Designing a minibinder against Cys-tRNA(Pro)/Cys-tRNA(Cys) deacylase

The binder covers a highly charged surface of this Chloroflexota deacylase, where loops rich in arginine and lysine lie beside an acidic, partly helical patch. It is an 81-residue minibinder that meets the surface with two helices. Every structure and outcome described here comes from prediction, and none has been measured.

Target sequence: MPTANNVTRLLDSRKVKYTVHDLPAEKLGALEAAQRLNAPPEQVFKTIVTKREKGKPVLVLVPASREVDLKLLAAFLGEKKMHLPAEREAEQMTGLQAGGISPLALINKGFQVAIDSSAEEFEEIYISGGQRGLNIQLGVNDLAKLVNAKIGKVSRRKEGDVG

Starting binder: QRLSPAEIEALRIELLQLQMQLPSAQAAMAATDAELKRLMREGASKAERYAQDDIDQAARRRYYRKKIRMKQIQRLLEENQ

Co-folded model of the target and the binder:
Amino acid sequence: MPTANNVTRLLDSRKVKYTVHDLPAEKLGALEAAQRLNAPPEQVFKTIVTKREKGKPVLVLVPASREVDLKLLAAFLGEKKMHLPAEREAEQMTGLQAGGISPLALINKGFQVAIDSSAEEFEEIYISGGQRGLNIQLGVNDLAKLVNAKIGKVSRRKEGDVG
Amino acid sequence: QRLSPAEIEALRIELLQLQMQLPSAQAAMAATDAELKRLMREGASKAERYAQDDIDQAARRRYYRKKIRMKQIQRLLEENQ
Repeated sequence: MPTANNVTRLLDSRKVKYTVHDLPAEKLGALEAAQRLNAPPEQVFKTIVTKREKGKPVLVLVPASREVDLKLLAAFLGEKKMHLPAEREAEQMTGLQAGGISPLALINKGFQVAIDSSAEEFEEIYISGGQRGLNIQLGVNDLAKLVNAKIGKVSRRKEGDVG
Repeated sequence: QRLSPAEIEALRIELLQLQMQLPSAQAAMAATDAELKRLMREGASKAERYAQDDIDQAARRRYYRKKIRMKQIQRLLEENQ
């Protein structure tokens, strides 16, 4: 039976189509998650917590194959500068474990959401379901509406990701 | 959704055009990806890599927009058999 939690209950209540994928309940990087899902790394999105100088923090969804570009993000949001918190600070800010951070679990929790424009390459993408081992496949447009996301170019290819 | 015979014919024509365009869009995407990988492997400057990343993303967007539209047309045609 697929894993159920507050995120899946939210999706059910909003009548959003989605598919649950259960992975080991441990800290997996997005690239390893993509391998286990048998999905392109470009279609598996990680959620990165970022901070403004002042104001709401921002959850940034970028594919496993890319990384957040803080200068692009700042320009996209009209901010002078954006910051990456340490992993433990990100866990403290969200109340979620690294590897389980999800915008679907943080609706109305004081976070703005940005989705990298590469998501428009797909009808559906994979994201965390708010806990380690729970991955949700859902429509990009449905996700953006649910979390009130803005979509724009906020990522670059990882420097060490070429083989 | 019910479509007129004229709308169905237009969709079939569009699908054929997309099928004809897809191989060149795929090849363009493959070429931009290979160039970005080459620049990264050779230690090109950030400015060069970022410019090529923009080109690669544009090529990827053109390819995937065609793929998505083709799937949409196929669904519409199946629904109107």

Each trial alters the parent, meaning the best design so far, and is compared with it. All changes are to the binder.

1. What does Tyr64Ile do? The modelled interaction stays about the same. The tyrosine, on the binder's second helix, rests against target Glu121. The variant cannot be placed reliably, so it is unclear whether isoleucine replaces that contact. The starting design remains the parent.

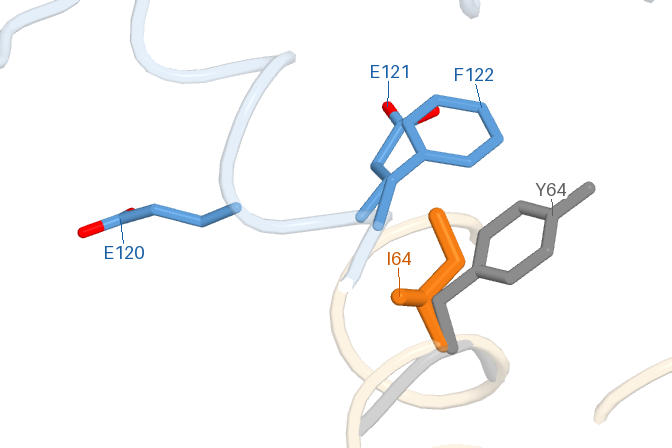
Tyr64Ile overlaid on the parent's pose, with the old side chain gray, the new one orange, and target Glu120, Glu121 and Phe122 blue. These views use one predicted model apiece and draw its polar contacts as dashes; the text counts only contacts that most of the models share.

2. How does Tyr50Glu fare? It is expected to hurt and is dropped. This second-helix tyrosine lies against target Arg156 and shares a backbone hydrogen bond with it. Glutamate might seem a natural partner for arginine, but it gives up the ring's broad packing surface, and the variant's position is uncertain.

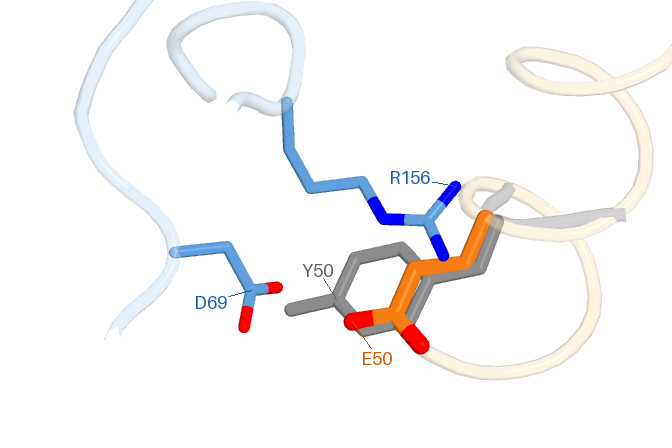
Tyr50Glu on the parent's pose, near target Asp69 and Arg156.

3. What follows from Asp56Gln? The modelled interaction gets stronger. The second-helix aspartate forms a salt bridge with target Arg157, whereas glutamine only grazes target Arg66 and Arg157. Binder Lys37 also loses contact with target Val162. These losses do not explain the gain. The variant becomes the parent.

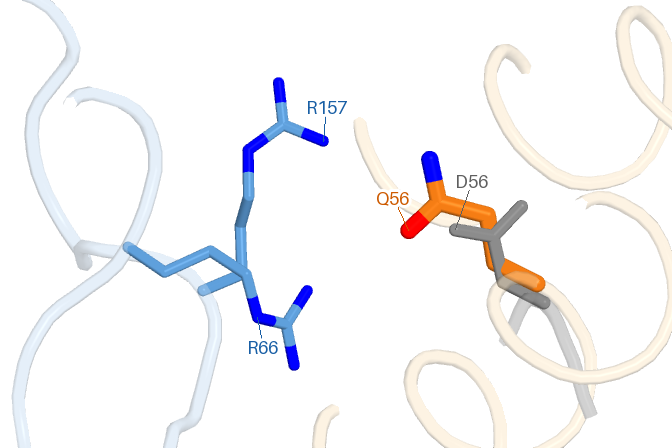
Asp56Gln beside target Arg66 and Arg157.

4. What is the effect of Asp53Tyr? The modelled interaction gets much weaker, so Asp53 stays. From the second helix, it forms salt bridges with target Arg66, Lys153 and Arg156. The variant has no dependable pose, but a bulky, neutral ring is probably a poor substitute amid these positive charges.

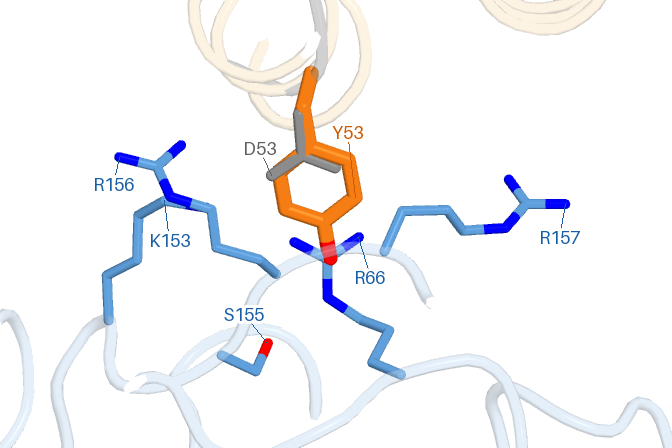
Asp53Tyr on the parent's pose, among target Arg66, Lys153 and Arg156.

5. How about Asp33Gln + Arg60Lys + Lys71Asn? The set is expected to hurt badly and is discarded. In the parent, first-helix Asp33 pairs with target Arg157. On the second helix, Arg60 pairs with target Glu121 and touches target Glu42, while Lys71 just reaches target Glu123. Lost salt bridges may be responsible, but the new arrangement is uncertain and no single change can be blamed.

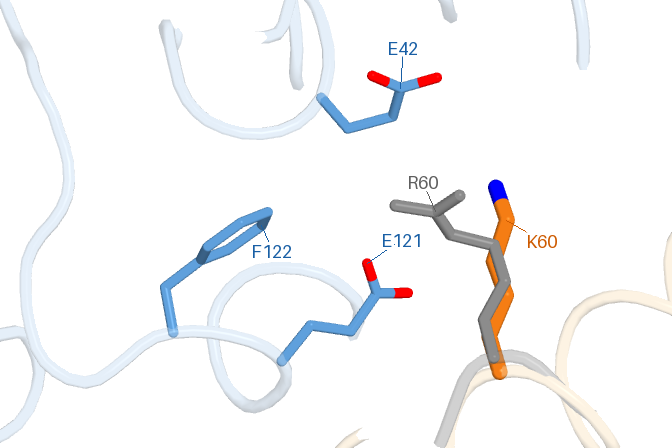
Arg60Lys on the parent's pose, near target Glu42, Glu121 and Phe122.

6. What happens with Arg75Tyr? The modelled interaction becomes far weaker, and the parent stands. Arg75, late in the second helix, makes a salt bridge with target Glu123. Tyrosine cannot supply that positive charge, a likely cause even though its own contacts are unresolved.

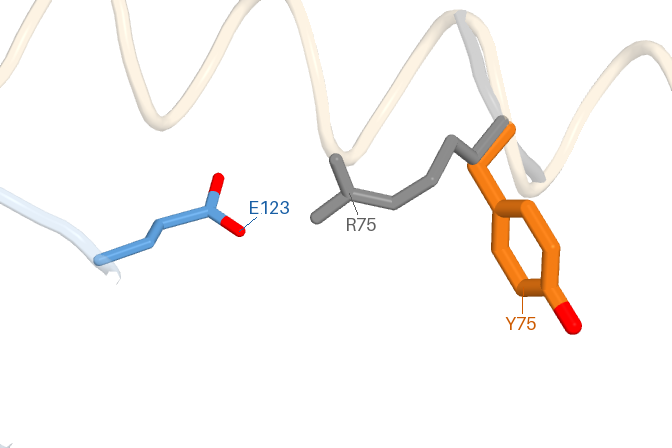
Arg75Tyr on the parent's pose, beside target Glu123.

7. What comes of Leu36Tyr + Tyr50Asp + Arg60His? Together they are expected to hurt greatly, and none is kept. They alter the packing of first-helix Leu36 against target Arg157, that of Tyr50 against target Arg156, and the salt bridge from Arg60 to target Glu121. No trustworthy pose emerges, and the three effects cannot be separated.

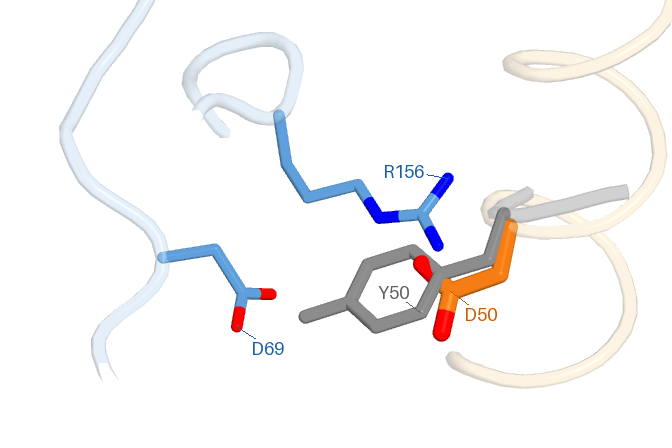
Tyr50Asp on the parent's pose, near target Asp69 and Arg156.

8. How does Ile68Val compare with the parent? The modelled interaction gets much weaker, so the change is dropped. The second-helix isoleucine nestles against target Phe122 and Glu123. Valine is one carbon smaller and may not reach as well, though the variant's placement is too uncertain to confirm this.

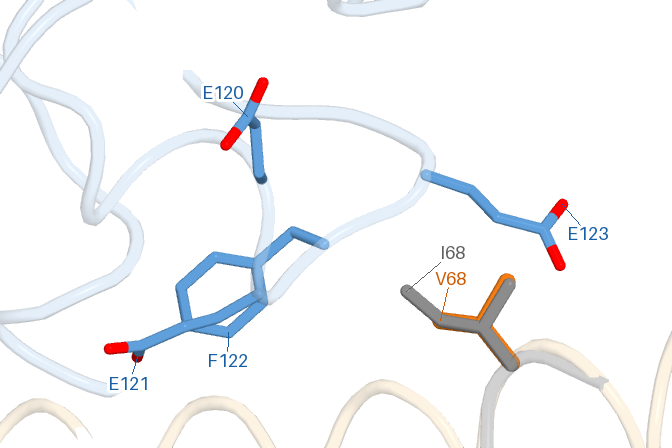
Ile68Val on the parent's pose, facing target Phe122 and Glu123.

9. What does Tyr50Glu do in the parent carrying Gln56? Here it is expected to hurt severely, and it is again set aside. The ring that covers target Arg156 is gone, and the variant has no settled pose. Nearby target Asp69 and Glu159 may also repel an added acid.

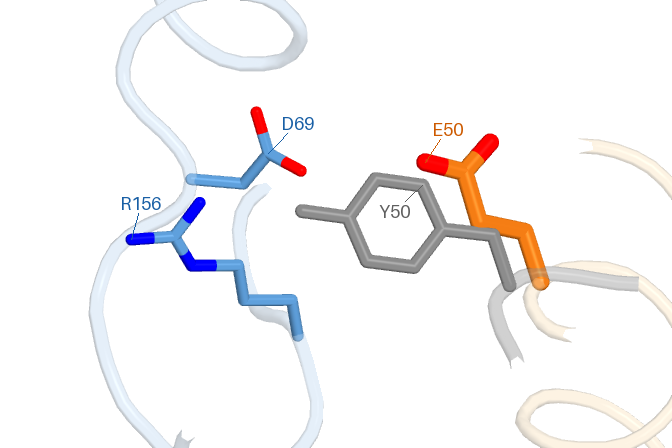
Tyr50Glu with target Asp69 and Arg156.

10. What about Asp54Ala? The modelled interaction gets far weaker, and Asp54 is retained. This second-helix aspartate pairs with target Lys153 and Arg156. Although the variant cannot be positioned with confidence, alanine can form neither salt bridge, which suggests that this basic cluster needs both binder Asp53 and Asp54.

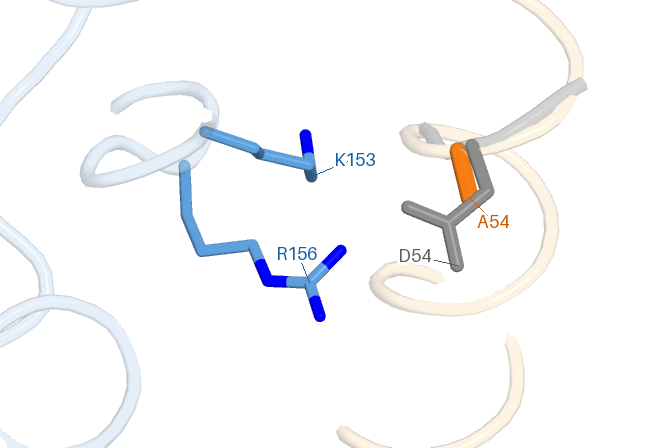
Asp54Ala on the parent's pose, beside target Lys153 and Arg156.

11. Where does Gln57Tyr lead? The modelled interaction gets much stronger. The second-helix glutamine hydrogen-bonds to target Arg66 and Lys153. Tyrosine instead lies against both, as well as target Asp116 and Ser118. It also hydrogen-bonds to target Asp116 and Ser117 and to the target backbone at Ser117 and Ser118. A ring tipped with a hydroxyl seems to suit this site by combining packing with polar contacts. This variant becomes the parent.

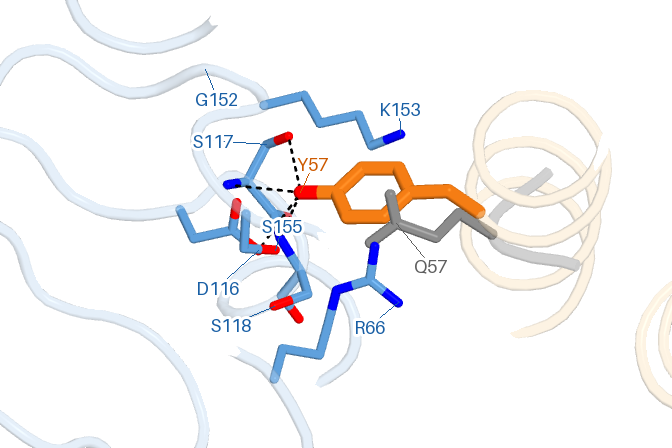
Gln57Tyr among target Arg66, Asp116, Ser117, Ser118 and Lys153.

12. What is the result of Tyr50Phe? It is expected to make little difference, and the parent keeps tyrosine. Phenylalanine preserves both the packing and the backbone hydrogen bond with target Arg156, so the hydroxyl appears dispensable here.

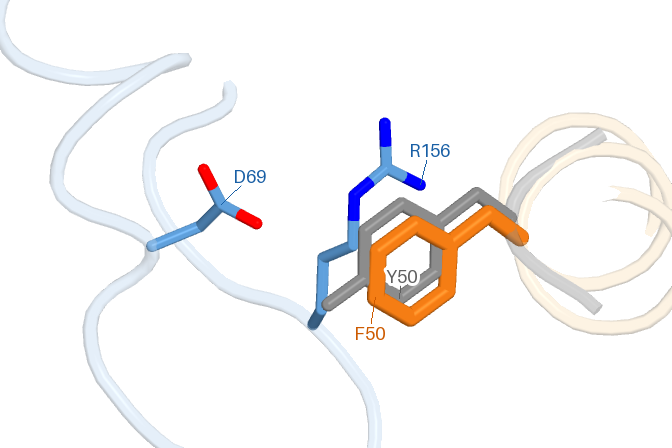
Tyr50Phe beside target Asp69 and Arg156.

13. How does Arg65His turn out? The modelled interaction is essentially unchanged, and the change is not kept. The second-helix arginine pairs with target Glu120, while histidine makes no lasting contact. Binder Arg61 gains a hydrogen bond to target Ser117, which may offset the loss.

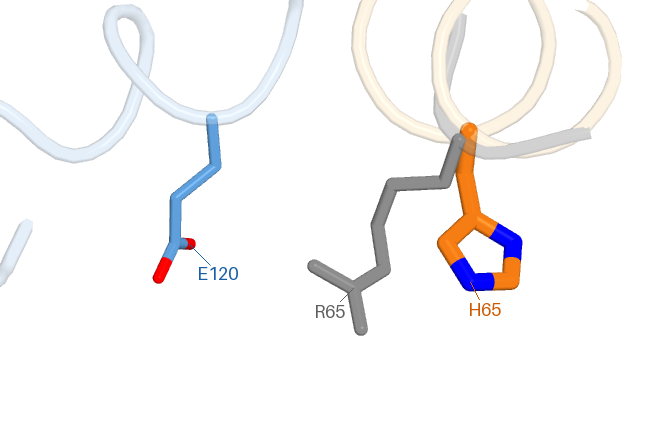
Arg65His near target Glu120.

14. What does Tyr57Trp bring? It is expected to hurt a great deal, so Tyr57 stays. Tryptophan is larger and lacks the hydroxyl that can hydrogen-bond to target Asp116, Ser117 and Ser118. Its placement is uncertain, but an aromatic ring alone seems insufficient.

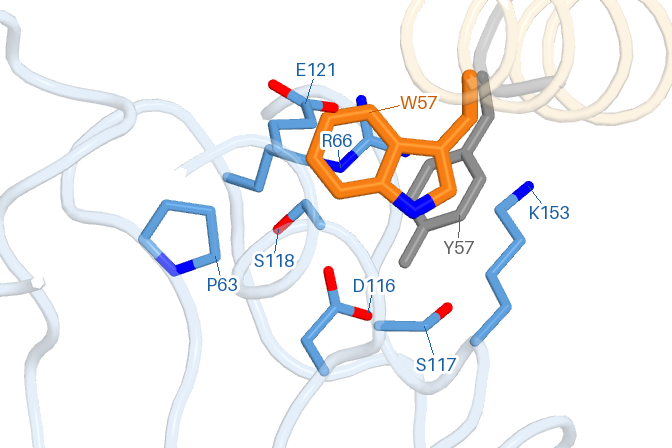
Tyr57Trp on the parent's pose, among target Arg66, Asp116, Ser117, Ser118 and Lys153.

15. What happens with Tyr50Arg? The modelled interaction holds about level, and the parent is retained. Arginine trades packing against target Arg156 for a salt bridge with target Glu159, while bringing its positive charge close to Arg156. Binder Asp53 gains contact with target Arg157 but loses its salt bridges to target Lys153 and Arg156, and binder Asp54 loses its bridge to the latter. The gains and losses may cancel.

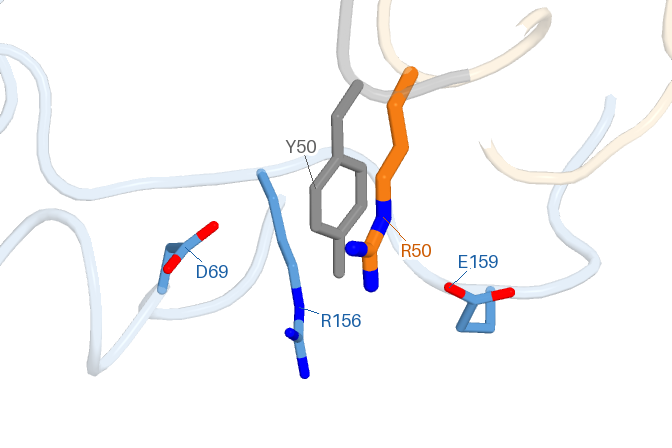
Tyr50Arg with target Asp69, Arg156 and Glu159.

16. What is the effect of Arg41Tyr + Gln56Asp + Ile68Arg? The combination is expected to help and is carried forward. On the first helix, Tyr41 brushes target Val162, where arginine makes no steady contact. Asp56 restores the salt bridge with target Arg157. Arg68 keeps isoleucine's packing against target Glu121, Phe122 and Glu123 and adds a hydrogen bond to the backbone of target Glu120. Elsewhere, binder Arg60 switches its salt bridge from target Glu121 to Glu42, binder Tyr64 leaves target Glu121, and binder Lys37 and Arg60 sit near the like charge of target Arg157. No one change can take the credit.

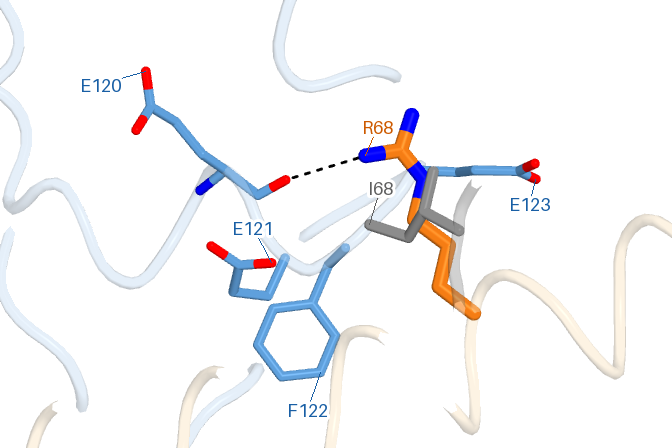
Ile68Arg against target Glu120, Glu121, Phe122 and Glu123.

The design from trial 16 is the best overall, with a modelled interaction far stronger than the start's and a confidently predicted interface. It carries Arg41Tyr + Gln57Tyr + Ile68Arg, with position 56 back at aspartate.

Final binder: QRLSPAEIEALRIELLQLQMQLPSAQAAMAATDAELKRLMYEGASKAERYAQDDIDYAARRRYYRKKRRMKQIQRLLEENQ

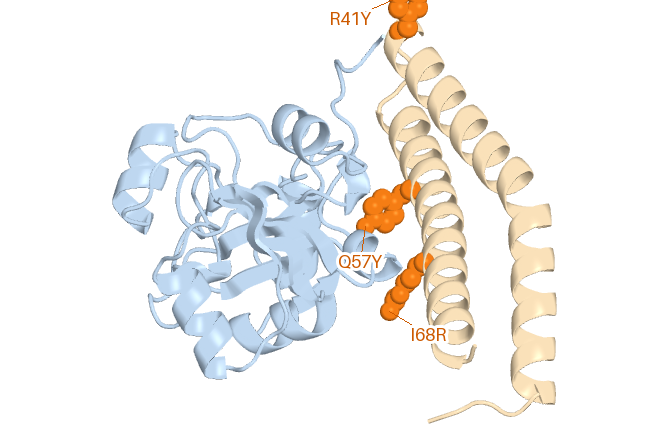
The final complex, with the target pale blue, the binder pale orange and the side chains that differ from the start as orange spheres.

The predictions favor a binder whose charges complement both parts of this surface. Aspartates at binder positions 53 and 54 meet the basic cluster of target Arg66, Lys153 and Arg156, and arginine at 75 meets target Glu123. Between them, tyrosine at 57 gives the clearest predicted gain, with packing and hydrogen bonds around target Asp116 to Ser118.

Binder position 68 appears to need enough reach to pack against target Phe122, as isoleucine and arginine do. Position 50 accepts tyrosine, phenylalanine or arginine, position 56 works with glutamine or aspartate in the settings tried, and 64 and 65 each tolerate the one substitution tested. Binder Asp33, Leu36 and Arg60 also line the interface, but their individual importance is untested.

The predictions argue against an acid at 50, removing the charge at 53, 54 or 75, tryptophan at 57, and shortening 68 to valine.